The surface that this binder covers lies on a predicted nucleotidyltransferase from the archaeon Aeropyrum camini. It has three parts: one face of a helix near the start of the chain, where greasy side chains alternate with charged ones; a loop carrying two acidic residues; and a short stretch where a helix ends in a run of hydrophobic residues. A binder that suits it therefore needs both greasy contacts and well-placed charges. Nothing here has been measured in a binding experiment: the structures and the outcomes alike are computed.

Target sequence: MRDLMHSRGDLEKTVLRIIRQIVLEEAVKLGVEIDEIVLFGSRARGEAREDSDYDILVVVKGNVGRVERRILSTRIASRAARELLIPVDVIVTTVERWRKYSKTVGTVEEAAAGEGGSLVGNRPGDSGTLK
Starting binder sequence: PVEEVRRVRRTIRRIVRNAPRSPNPARIRSELERQLRQVERLLAEMAGDPEYRPEVEELERMKRLIRRLLEDL

This is the structural model for those sequences.
């Protein structure tokens, strides 16, 4: 029998795994390669309230333009709303922008770098906290 | 039956939204199991009627979500 007192965090992990799966599947449909998926904002800081959104930064490889990044973010958010019944705020950036802006105050890249936890669980040594 | 679908949706949304603040996993498991039974009952009642196709599609999505959440509890 599972120790139910120890499964408090498991539900959130399941929600995050569903978000990760949606991101990966939508990226495949658009031919976009994912470098990293980062949870940030109040839920990453442990400060979430009942009505807090999930804030997700998706880092894509290659020179993906603004329009294609917007299409990807919209597809992910729309699908999460249908399948998880909650809003998920999705911003798509590139590896080049991630590198350039992760220390630039006022950018989403800086916010995610400073407080984020990675949802890409197989990256050794950096941020693979979600299995 | 349309209002019952909406009540199930609201209940599941609240559970998912409160995931990091869940105070009692056993109560959450029990509530999810109750909602799954309700979803299955509503599907049995509505699946044969094309006028309820949008509700049936939503119920099928909710069933998958509930089952996925229960796997980890």

The starting binder is a bundle of three helices, and helices 1 and 3 do most of the work. From helix 1, Ile12 and Arg13 rest against the target's Leu85, Val16 sits on the target's Val15 and Ile86, and the side chain of the binder's Arg17 hydrogen-bonds to the backbone of the target's Glu50. Ala19 and Pro20, where helix 1 gives way to a loop, cover the target's Glu12. From helix 3, Met62 and Leu65 add to the cover on Leu85, Leu69 lies on the target's Leu11 and Thr14, and Asp72 forms a salt bridge with the target's Arg17. Each step below tests one or more swaps on the best design so far, the running best.

Step 1. Against the running best, p.Ser22Pro + p.Met62Ala + p.Leu70Glu is predicted to leave the binder a poorer binder. Ser22, in the loop after helix 1, and Leu70, in helix 3, have no steady contact with the target beforehand, whereas Met62 covers the target's Leu85. The model finds no reliable placement for the new side chains. Alanine is much smaller than methionine, so lost cover on Leu85 may contribute, but the three swaps cannot be separated. The running best stays as it was.

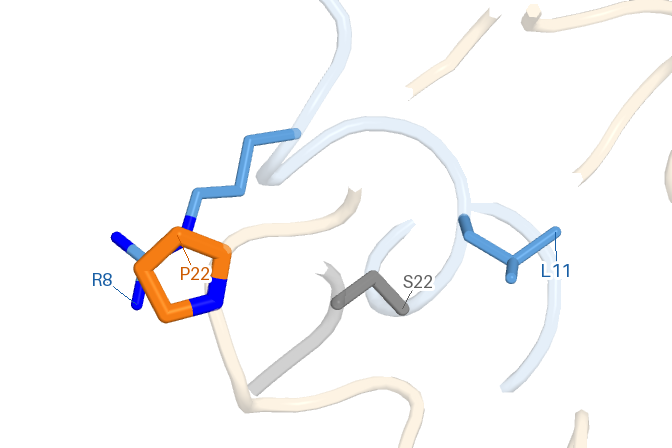
Close-up of p.Ser22Pro, old side chain gray, new one orange and the target's Arg8 and Leu11 blue, with the variant laid onto the earlier design's pose. Each close-up shows one of several predicted models, with close polar atoms joined by dashes; the text goes by what most predictions agree on, which may be fewer bonds.

Step 2. Predicted binding affinity following p.Arg14Lys + p.Met62Gln turns out lower. Arg14, in helix 1, only grazes the target's Glu50, and Met62 again starts out against Leu85. Neither replacement is placed reliably. Glutamine is more polar than methionine, which probably suits a greasy neighbor like Leu85 less well. Neither swap is kept.

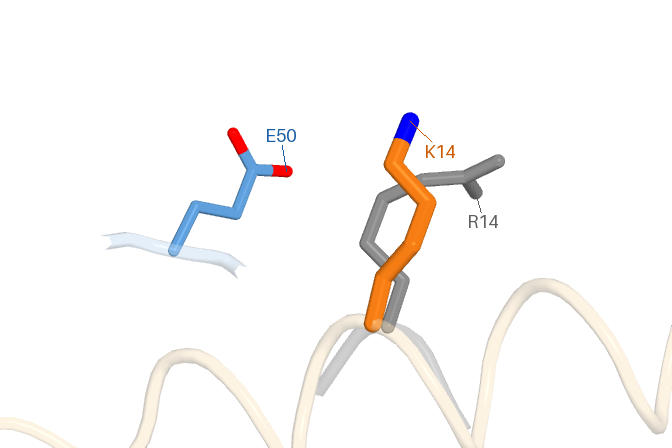
Close-up of p.Arg14Lys beside the target's Glu50.

Step 3. Bearing the p.Asn18Gly + p.Leu69Phe substitutions, the binder is predicted to bind the target more strongly. Asn18, near the end of helix 1, gives up its contact with the target's Glu50 when it becomes glycine. In helix 3, Phe69 keeps Leu69's contacts with the target's Leu11 and Thr14 and adds Val15. The larger aromatic ring probably covers more of this greasy patch, although Ala19 and Pro20 lose their contacts with Leu11 and Glu12, and the glycine's share is unknown. Both swaps are carried forward.

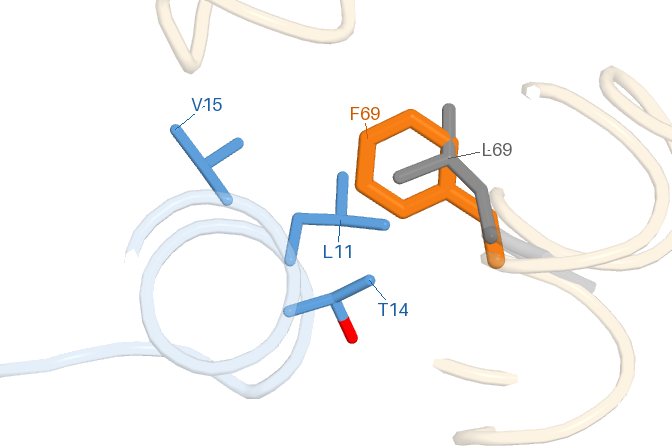
Close-up of p.Leu69Phe with the target's Leu11, Thr14 and Val15.

Step 4. Note: p.Ser22Pro + p.Pro25Lys + p.Ala44Gly is expected to weaken the complex with the target greatly. Pro25, at the start of helix 2, touches nothing steadily, while Lys25 forms a salt bridge with the target's Asp10. Pro22 grazes the target's Leu4, and position 44, in helix 2, has no steady contact before or after. Elsewhere, the backbone of the binder's Arg17 loses its hydrogen bond to the target's Arg43. That loss may matter, but the contacts do not account for so large a drop. The running best is unchanged.

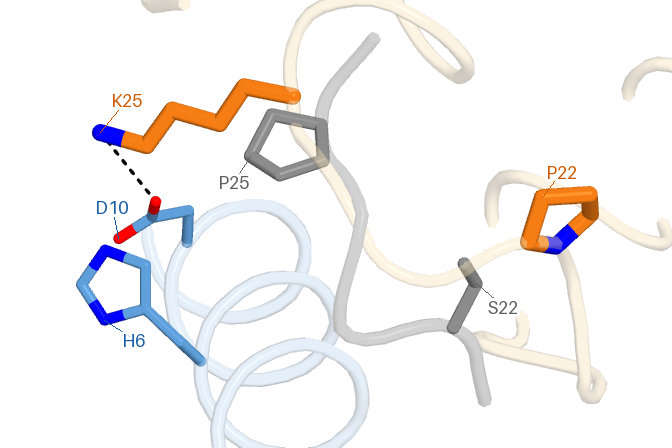
Close-up of p.Pro25Lys and p.Ser22Pro with the target's His6 and Asp10.

Step 5. The complex formed by the target and the binder bearing p.Arg21Met + p.Pro23His is, by prediction, likely no different from the running best. Both positions lie in the loop between helices 1 and 2. Arg21 merely brushes the target's Ala48, Met21 has no steady contact, and position 23 has none in either form. With so little contact to lose or gain, a flat result is unsurprising. Neither swap is taken up.

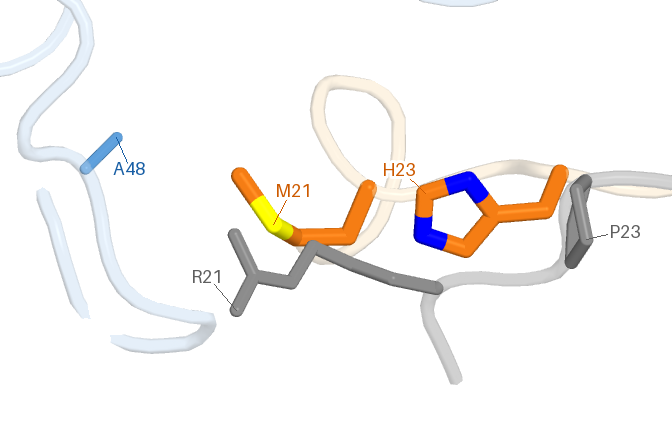
Close-up of p.Arg21Met and p.Pro23His with the target's Ala48.

Step 6. Against the running best, p.Arg17Ile + p.Leu32Trp + p.Arg68Gln is predicted to leave the binder a poorer binder. In helix 1, Ile17 keeps the backbone hydrogen bond to the target's Arg43 and the contact with Ile86, and now also lies against Glu50. In helix 2, Trp32 just grazes Leu11. In helix 3, Gln68 still covers the target's Ile18 but loses Arg68's hydrogen bond to Gln21. Met62 and Leu73 also let go of Leu85 and Leu11, and this loss of greasy contact may explain part of the result. None of the three is kept.

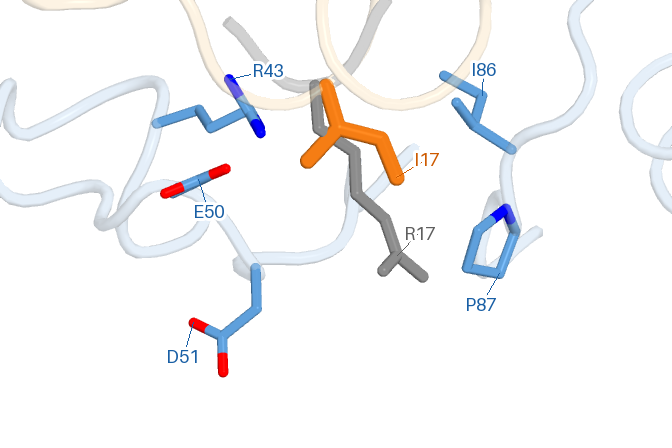
Close-up of p.Arg17Ile with the target's Arg43, Glu50, Asp51, Ile86 and Pro87.

Step 7. Predicted binding affinity following p.Ser22Pro + p.Ile28Val turns out lower. Position 22 has no steady contact in either form. Ile28, in helix 2, rests on the target's Leu11, and so does Val28. Valine is slightly smaller and may fill the space a little less well, but the contacts listed are the same and do not explain the drop. The running best stands.

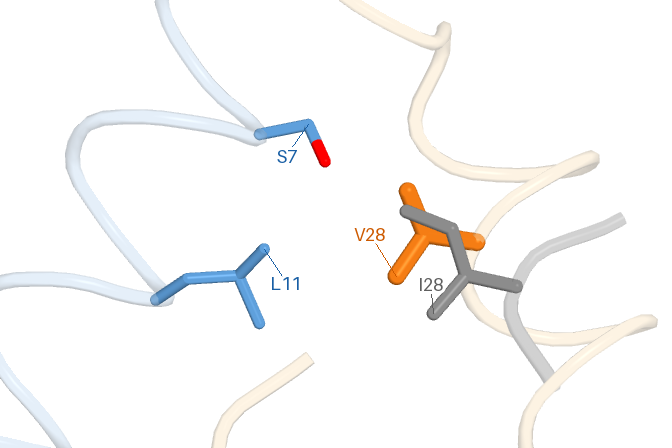
Close-up of p.Ile28Val with the target's Ser7 and Leu11.

Step 8. Bearing the p.Ile28Met + p.Arg68His + p.Phe69Trp substitutions, the binder is predicted to bind the target far less strongly. The whole binder takes up a different pose. Met28 moves from Leu11 to the target's Arg70, His68 from Ile18 to Ile91, and Trp69 from the Leu11, Thr14 and Val15 patch to Arg70, Ser73 and Ile91. Tryptophan is bulkier than phenylalanine and may not fit the original patch, though any of the three could have upset the pose. All are dropped.

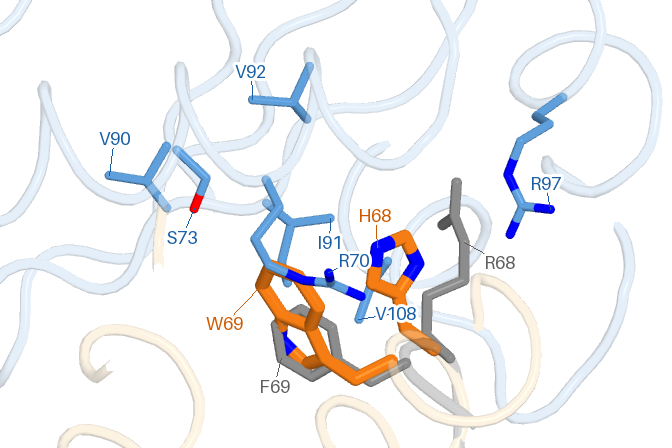
Close-up of p.Phe69Trp and p.Arg68His with the target's Arg70, Ser73, Val90, Ile91, Val92, Arg97 and Val108, the old binder laid onto the new pose.

Step 9. Note: p.Arg9Tyr + p.Ala19His + p.Leu73Trp is expected to weaken the complex with the target greatly. Before the swaps, Arg9 in helix 1 lightly touches the target's Leu85, Ala19 sits against Glu50, and Leu73, at the very end of the chain, covers Leu11. Afterward, none of the three has a dependable position. Histidine and tryptophan are much larger than the residues they replace, so crowding is a plausible cause. The running best is kept.

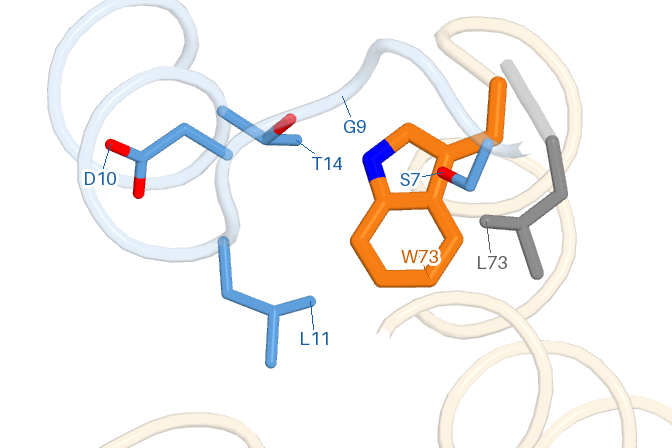
Close-up of p.Leu73Trp with the target's Ser7, Gly9, Asp10, Leu11 and Thr14.

Step 10. The complex formed by the target and the binder bearing p.Pro23His + p.Pro25Lys + p.Glu55Asn is, by prediction, likely tighter than with the running best. Lys25 again forms a salt bridge with the target's Asp10, where proline had no steady contact. His23, in the loop, and Asn55, at the start of helix 3, have none before or after. The attraction of opposite charges probably helps, yet the same bridge appears in step 4 without rescuing that design, so company matters. All three swaps are carried forward.

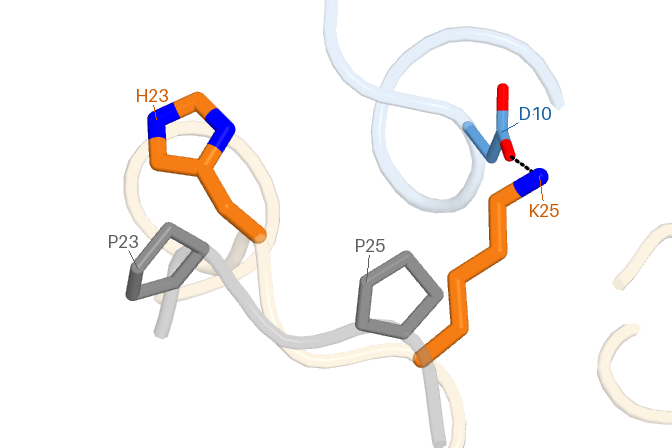
Close-up of p.Pro25Lys and p.Pro23His with the target's Asp10.

Step 11. Against the running best, p.Arg21Met + p.Ser22Pro + p.Arg68Ala is predicted to leave the binder a better binder. Met21 gives up a side-chain hydrogen bond to the backbone of the target's Ala48, and position 22 still has no steady contact. Ala68 only skims the target's Thr14, Arg17 and Ile18, where Arg68 covered Ile18. A small side chain may simply sit more easily here. His23 now reaches Leu11, while Leu65 loses Leu85 and the binder's Arg61 comes close to the target's Arg82, a pairing of like charges. All three swaps are kept, although their shares cannot be told apart.

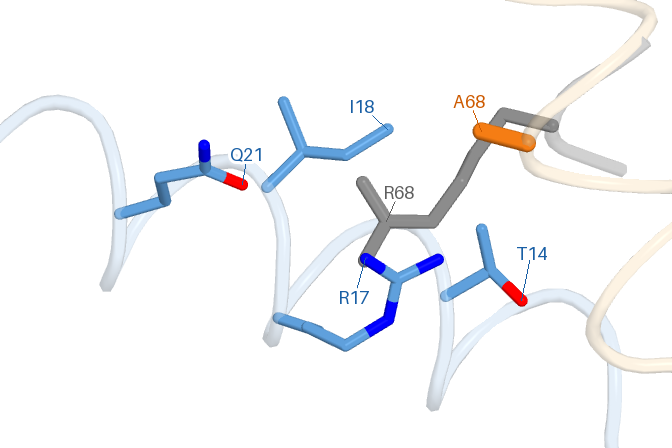
Close-up of p.Arg68Ala with the target's Thr14, Arg17, Ile18 and Gln21.

Step 12. Predicted binding affinity following p.Ile12Leu + p.Ile28Val + p.Arg61Thr turns out unchanged. Leu12 stays on the target's Leu85 and Val28 on Leu11. In helix 3, Thr61 leaves Arg82 for the neighboring Glu83, and Leu65 regains Leu85. Removing the like charge near Arg82 might help, but any benefit seems to be offset. The running best remains.

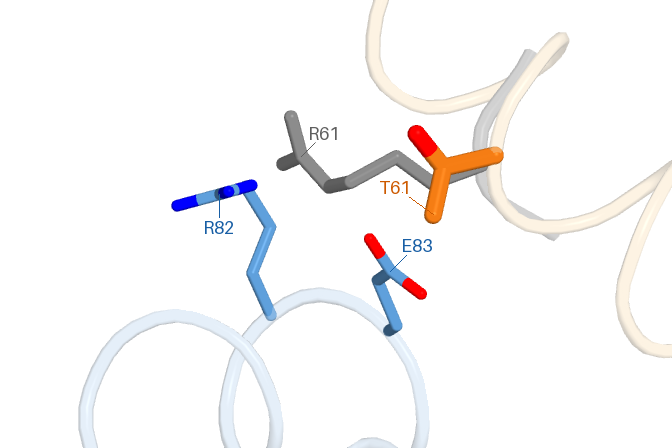
Close-up of p.Arg61Thr with the target's Arg82 and Glu83.

Step 13. Bearing the p.Arg13Glu + p.Ala68Glu + p.Asp72Glu substitutions, the binder is predicted to bind the target far less strongly. Arg13 had covered the target's Leu85, Ala68 had skimmed the helix around Ile18, and Asp72, near the end of helix 3, had held Thr14 by a hydrogen bond and Arg17 by a salt bridge. None of the glutamates is placed reliably. Glutamate is shorter than arginine, so position 13 may lose its reach to Leu85, but no single swap can be blamed. All are dropped.

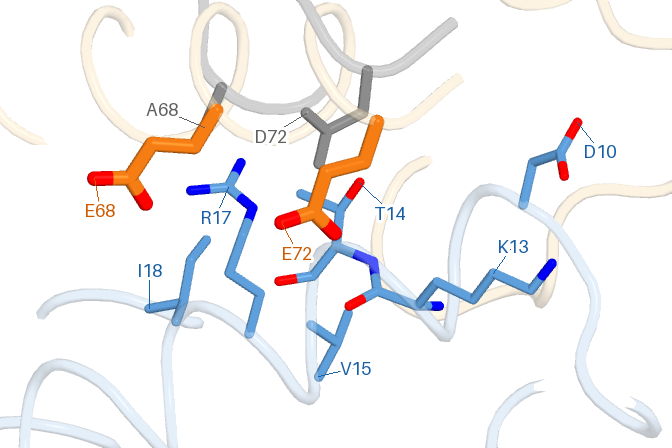
Close-up of p.Asp72Glu and p.Ala68Glu with the target's Asp10, Lys13, Thr14, Val15, Arg17 and Ile18, the variant laid onto the earlier design's pose.

Step 14. Note: p.Ile28Val + p.Arg61Thr is expected to weaken the complex with the target. This is step 12 without p.Ile12Leu, so the leucine appears to help in that setting. Val28 and Thr61 make the same contacts as before, but the pose shifts. Val16 gains Val15 and a backbone hydrogen bond to the target's Tyr54, and Arg13 gains Ile86, while Ala19 and Pro20 lose Leu11 and Glu12. Those losses may outweigh the gains. Neither swap is kept.

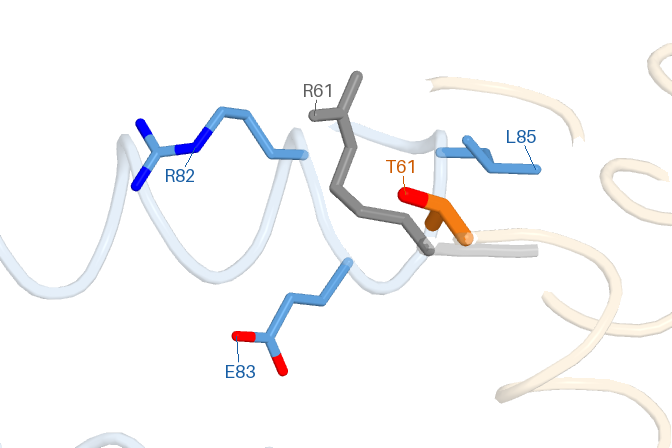
Close-up of p.Arg61Thr with the target's Arg82, Glu83 and Leu85.

Step 15. The complex formed by the target and the binder bearing p.Arg13Val + p.Arg14Asn + p.Leu65Lys is, by prediction, likely far looser than with the running best. Arg13 had covered Leu85, Arg14 had grazed Glu50, and Leu65, in helix 3, had covered Leu84. The replacements have no reliable placement. A charged lysine is probably a poor partner for Leu84, though the other two swaps may share the blame. The running best is unchanged.

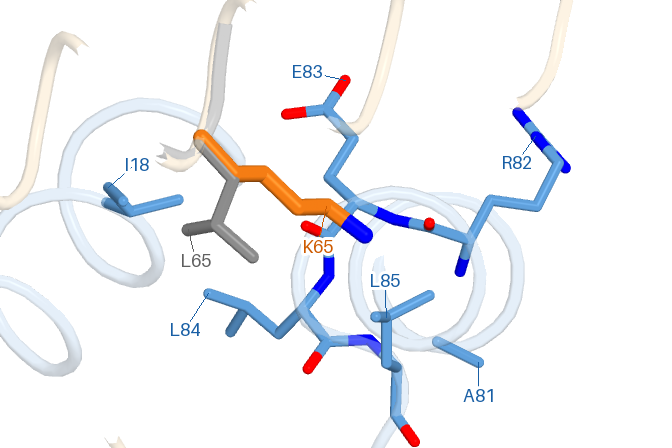
Close-up of p.Leu65Lys with the target's Ile18, Ala81, Arg82, Glu83, Leu84 and Leu85, the variant laid onto the earlier design's pose.

Step 16. Against the running best, p.Ile12Leu + p.Ile15Gln is predicted to leave the binder a poorer binder. Leu12 keeps its place on Leu85, and position 15, also in helix 1, grazes Leu11 in either form. Polar glutamine may suit that greasy neighbor less well. Ala19 and Pro20 lose Leu11 and Glu12, despite new contacts from Arg17, Ile28 and Leu65. Neither swap is kept.

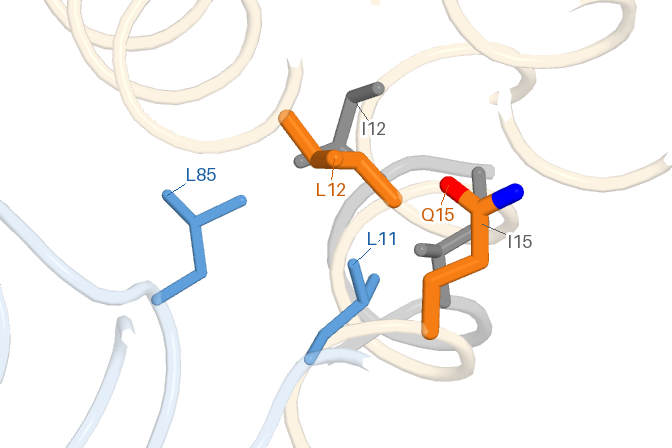
Close-up of p.Ile12Leu and p.Ile15Gln with the target's Leu11 and Leu85.

Step 17. Predicted binding affinity following p.Arg13Lys + p.Ala19Ile turns out lower. Lys13 still covers Leu85. Ile19 leaves Leu11 and Glu12 for the target's Arg8, Arg49 and Glu50, and the pose shifts, costing Pro20, His23 and Leu73 their contacts with Glu12 and Leu11. The bulk of isoleucine probably does not fit where alanine did. The running best stands.

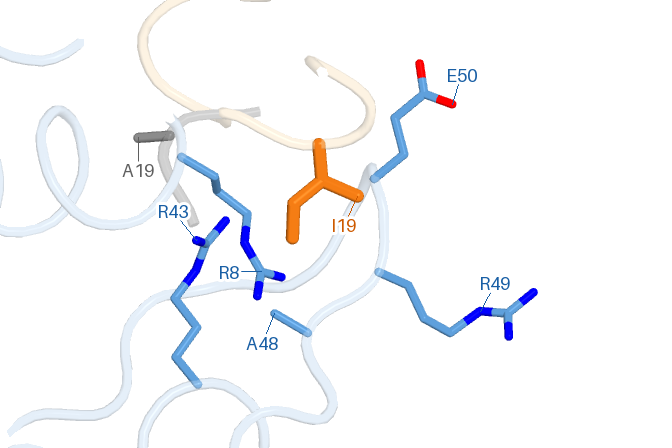
Close-up of p.Ala19Ile with the target's Arg8, Arg43, Ala48, Arg49 and Glu50, the old binder laid onto the new pose.

Step 18. Bearing the p.Arg9Leu + p.Pro20Ile + p.Ala68Val substitutions, the binder is predicted to bind the target far less strongly. Leu9 still covers Leu85, Ile20 trades Glu12 for Ala48, and Val68 settles on Ile18. The side chain of the binder's Arg17 gains a hydrogen bond to the backbone of the target's Asp51, while His23 loses Leu11. These modest exchanges do not explain so large a fall. None of the swaps is kept.

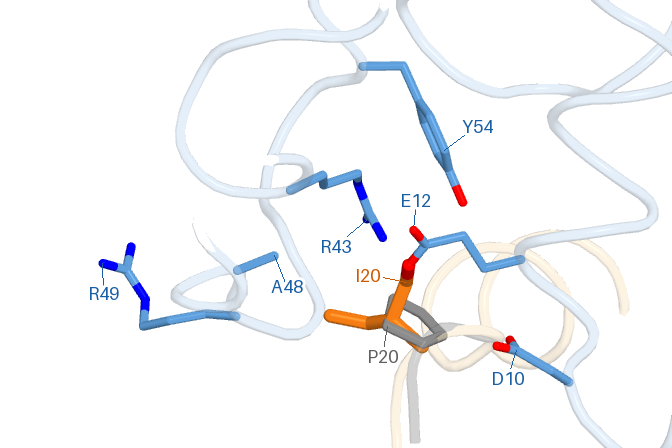
Close-up of p.Pro20Ile with the target's Asp10, Glu12, Arg43, Ala48, Arg49 and Tyr54.

The overall best is therefore the design from step 11, predicted to bind far better than the starting binder. It carries p.Asn18Gly, p.Arg21Met, p.Ser22Pro, p.Pro23His, p.Pro25Lys, p.Glu55Asn, p.Arg68Ala and p.Leu69Phe.

Final binder sequence: PVEEVRRVRRTIRRIVRGAPMPHNKARIRSELERQLRQVERLLAEMAGDPEYRPNVEELERMKRLIRAFLEDL

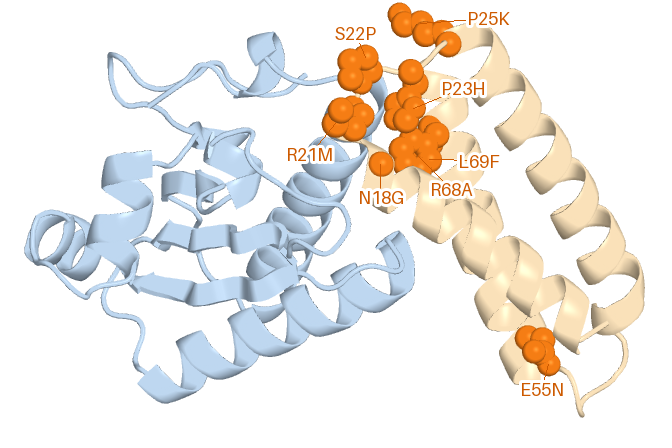
The whole final complex, target pale blue and binder pale orange, with the side chains that differ from the start as orange spheres.

What does this target want from a binder? Around the target's Leu84 and Leu85, the predictions favor greasy side chains at 12, 62 and 65, with leucine or isoleucine both able to hold position 12. Arginine is favored at 9 and 13, where every replacement tried came in a poorer design. Against Leu11, Thr14 and Val15, phenylalanine at 69 is favored and tryptophan is not, with isoleucine at 28 and leucine at 73 in support. Small residues are favored at 19 and 68, since every larger side chain tried there came with a loss.

Charge matters at the edges: lysine at 25 for the target's Asp10, aspartate at 72 for its Arg17, and arginine at 17 beside its Glu50 and Asp51. The binder's Arg61 sits near a like charge, yet threonine there brought no gain. The predictions advise against polar or charged swaps at 62 and 65 and against added bulk at 19. Most of these lessons rest on swaps made together, so they are leanings, not rules. Proline at 22 shows why: it appears in three poorer designs and also in the best one.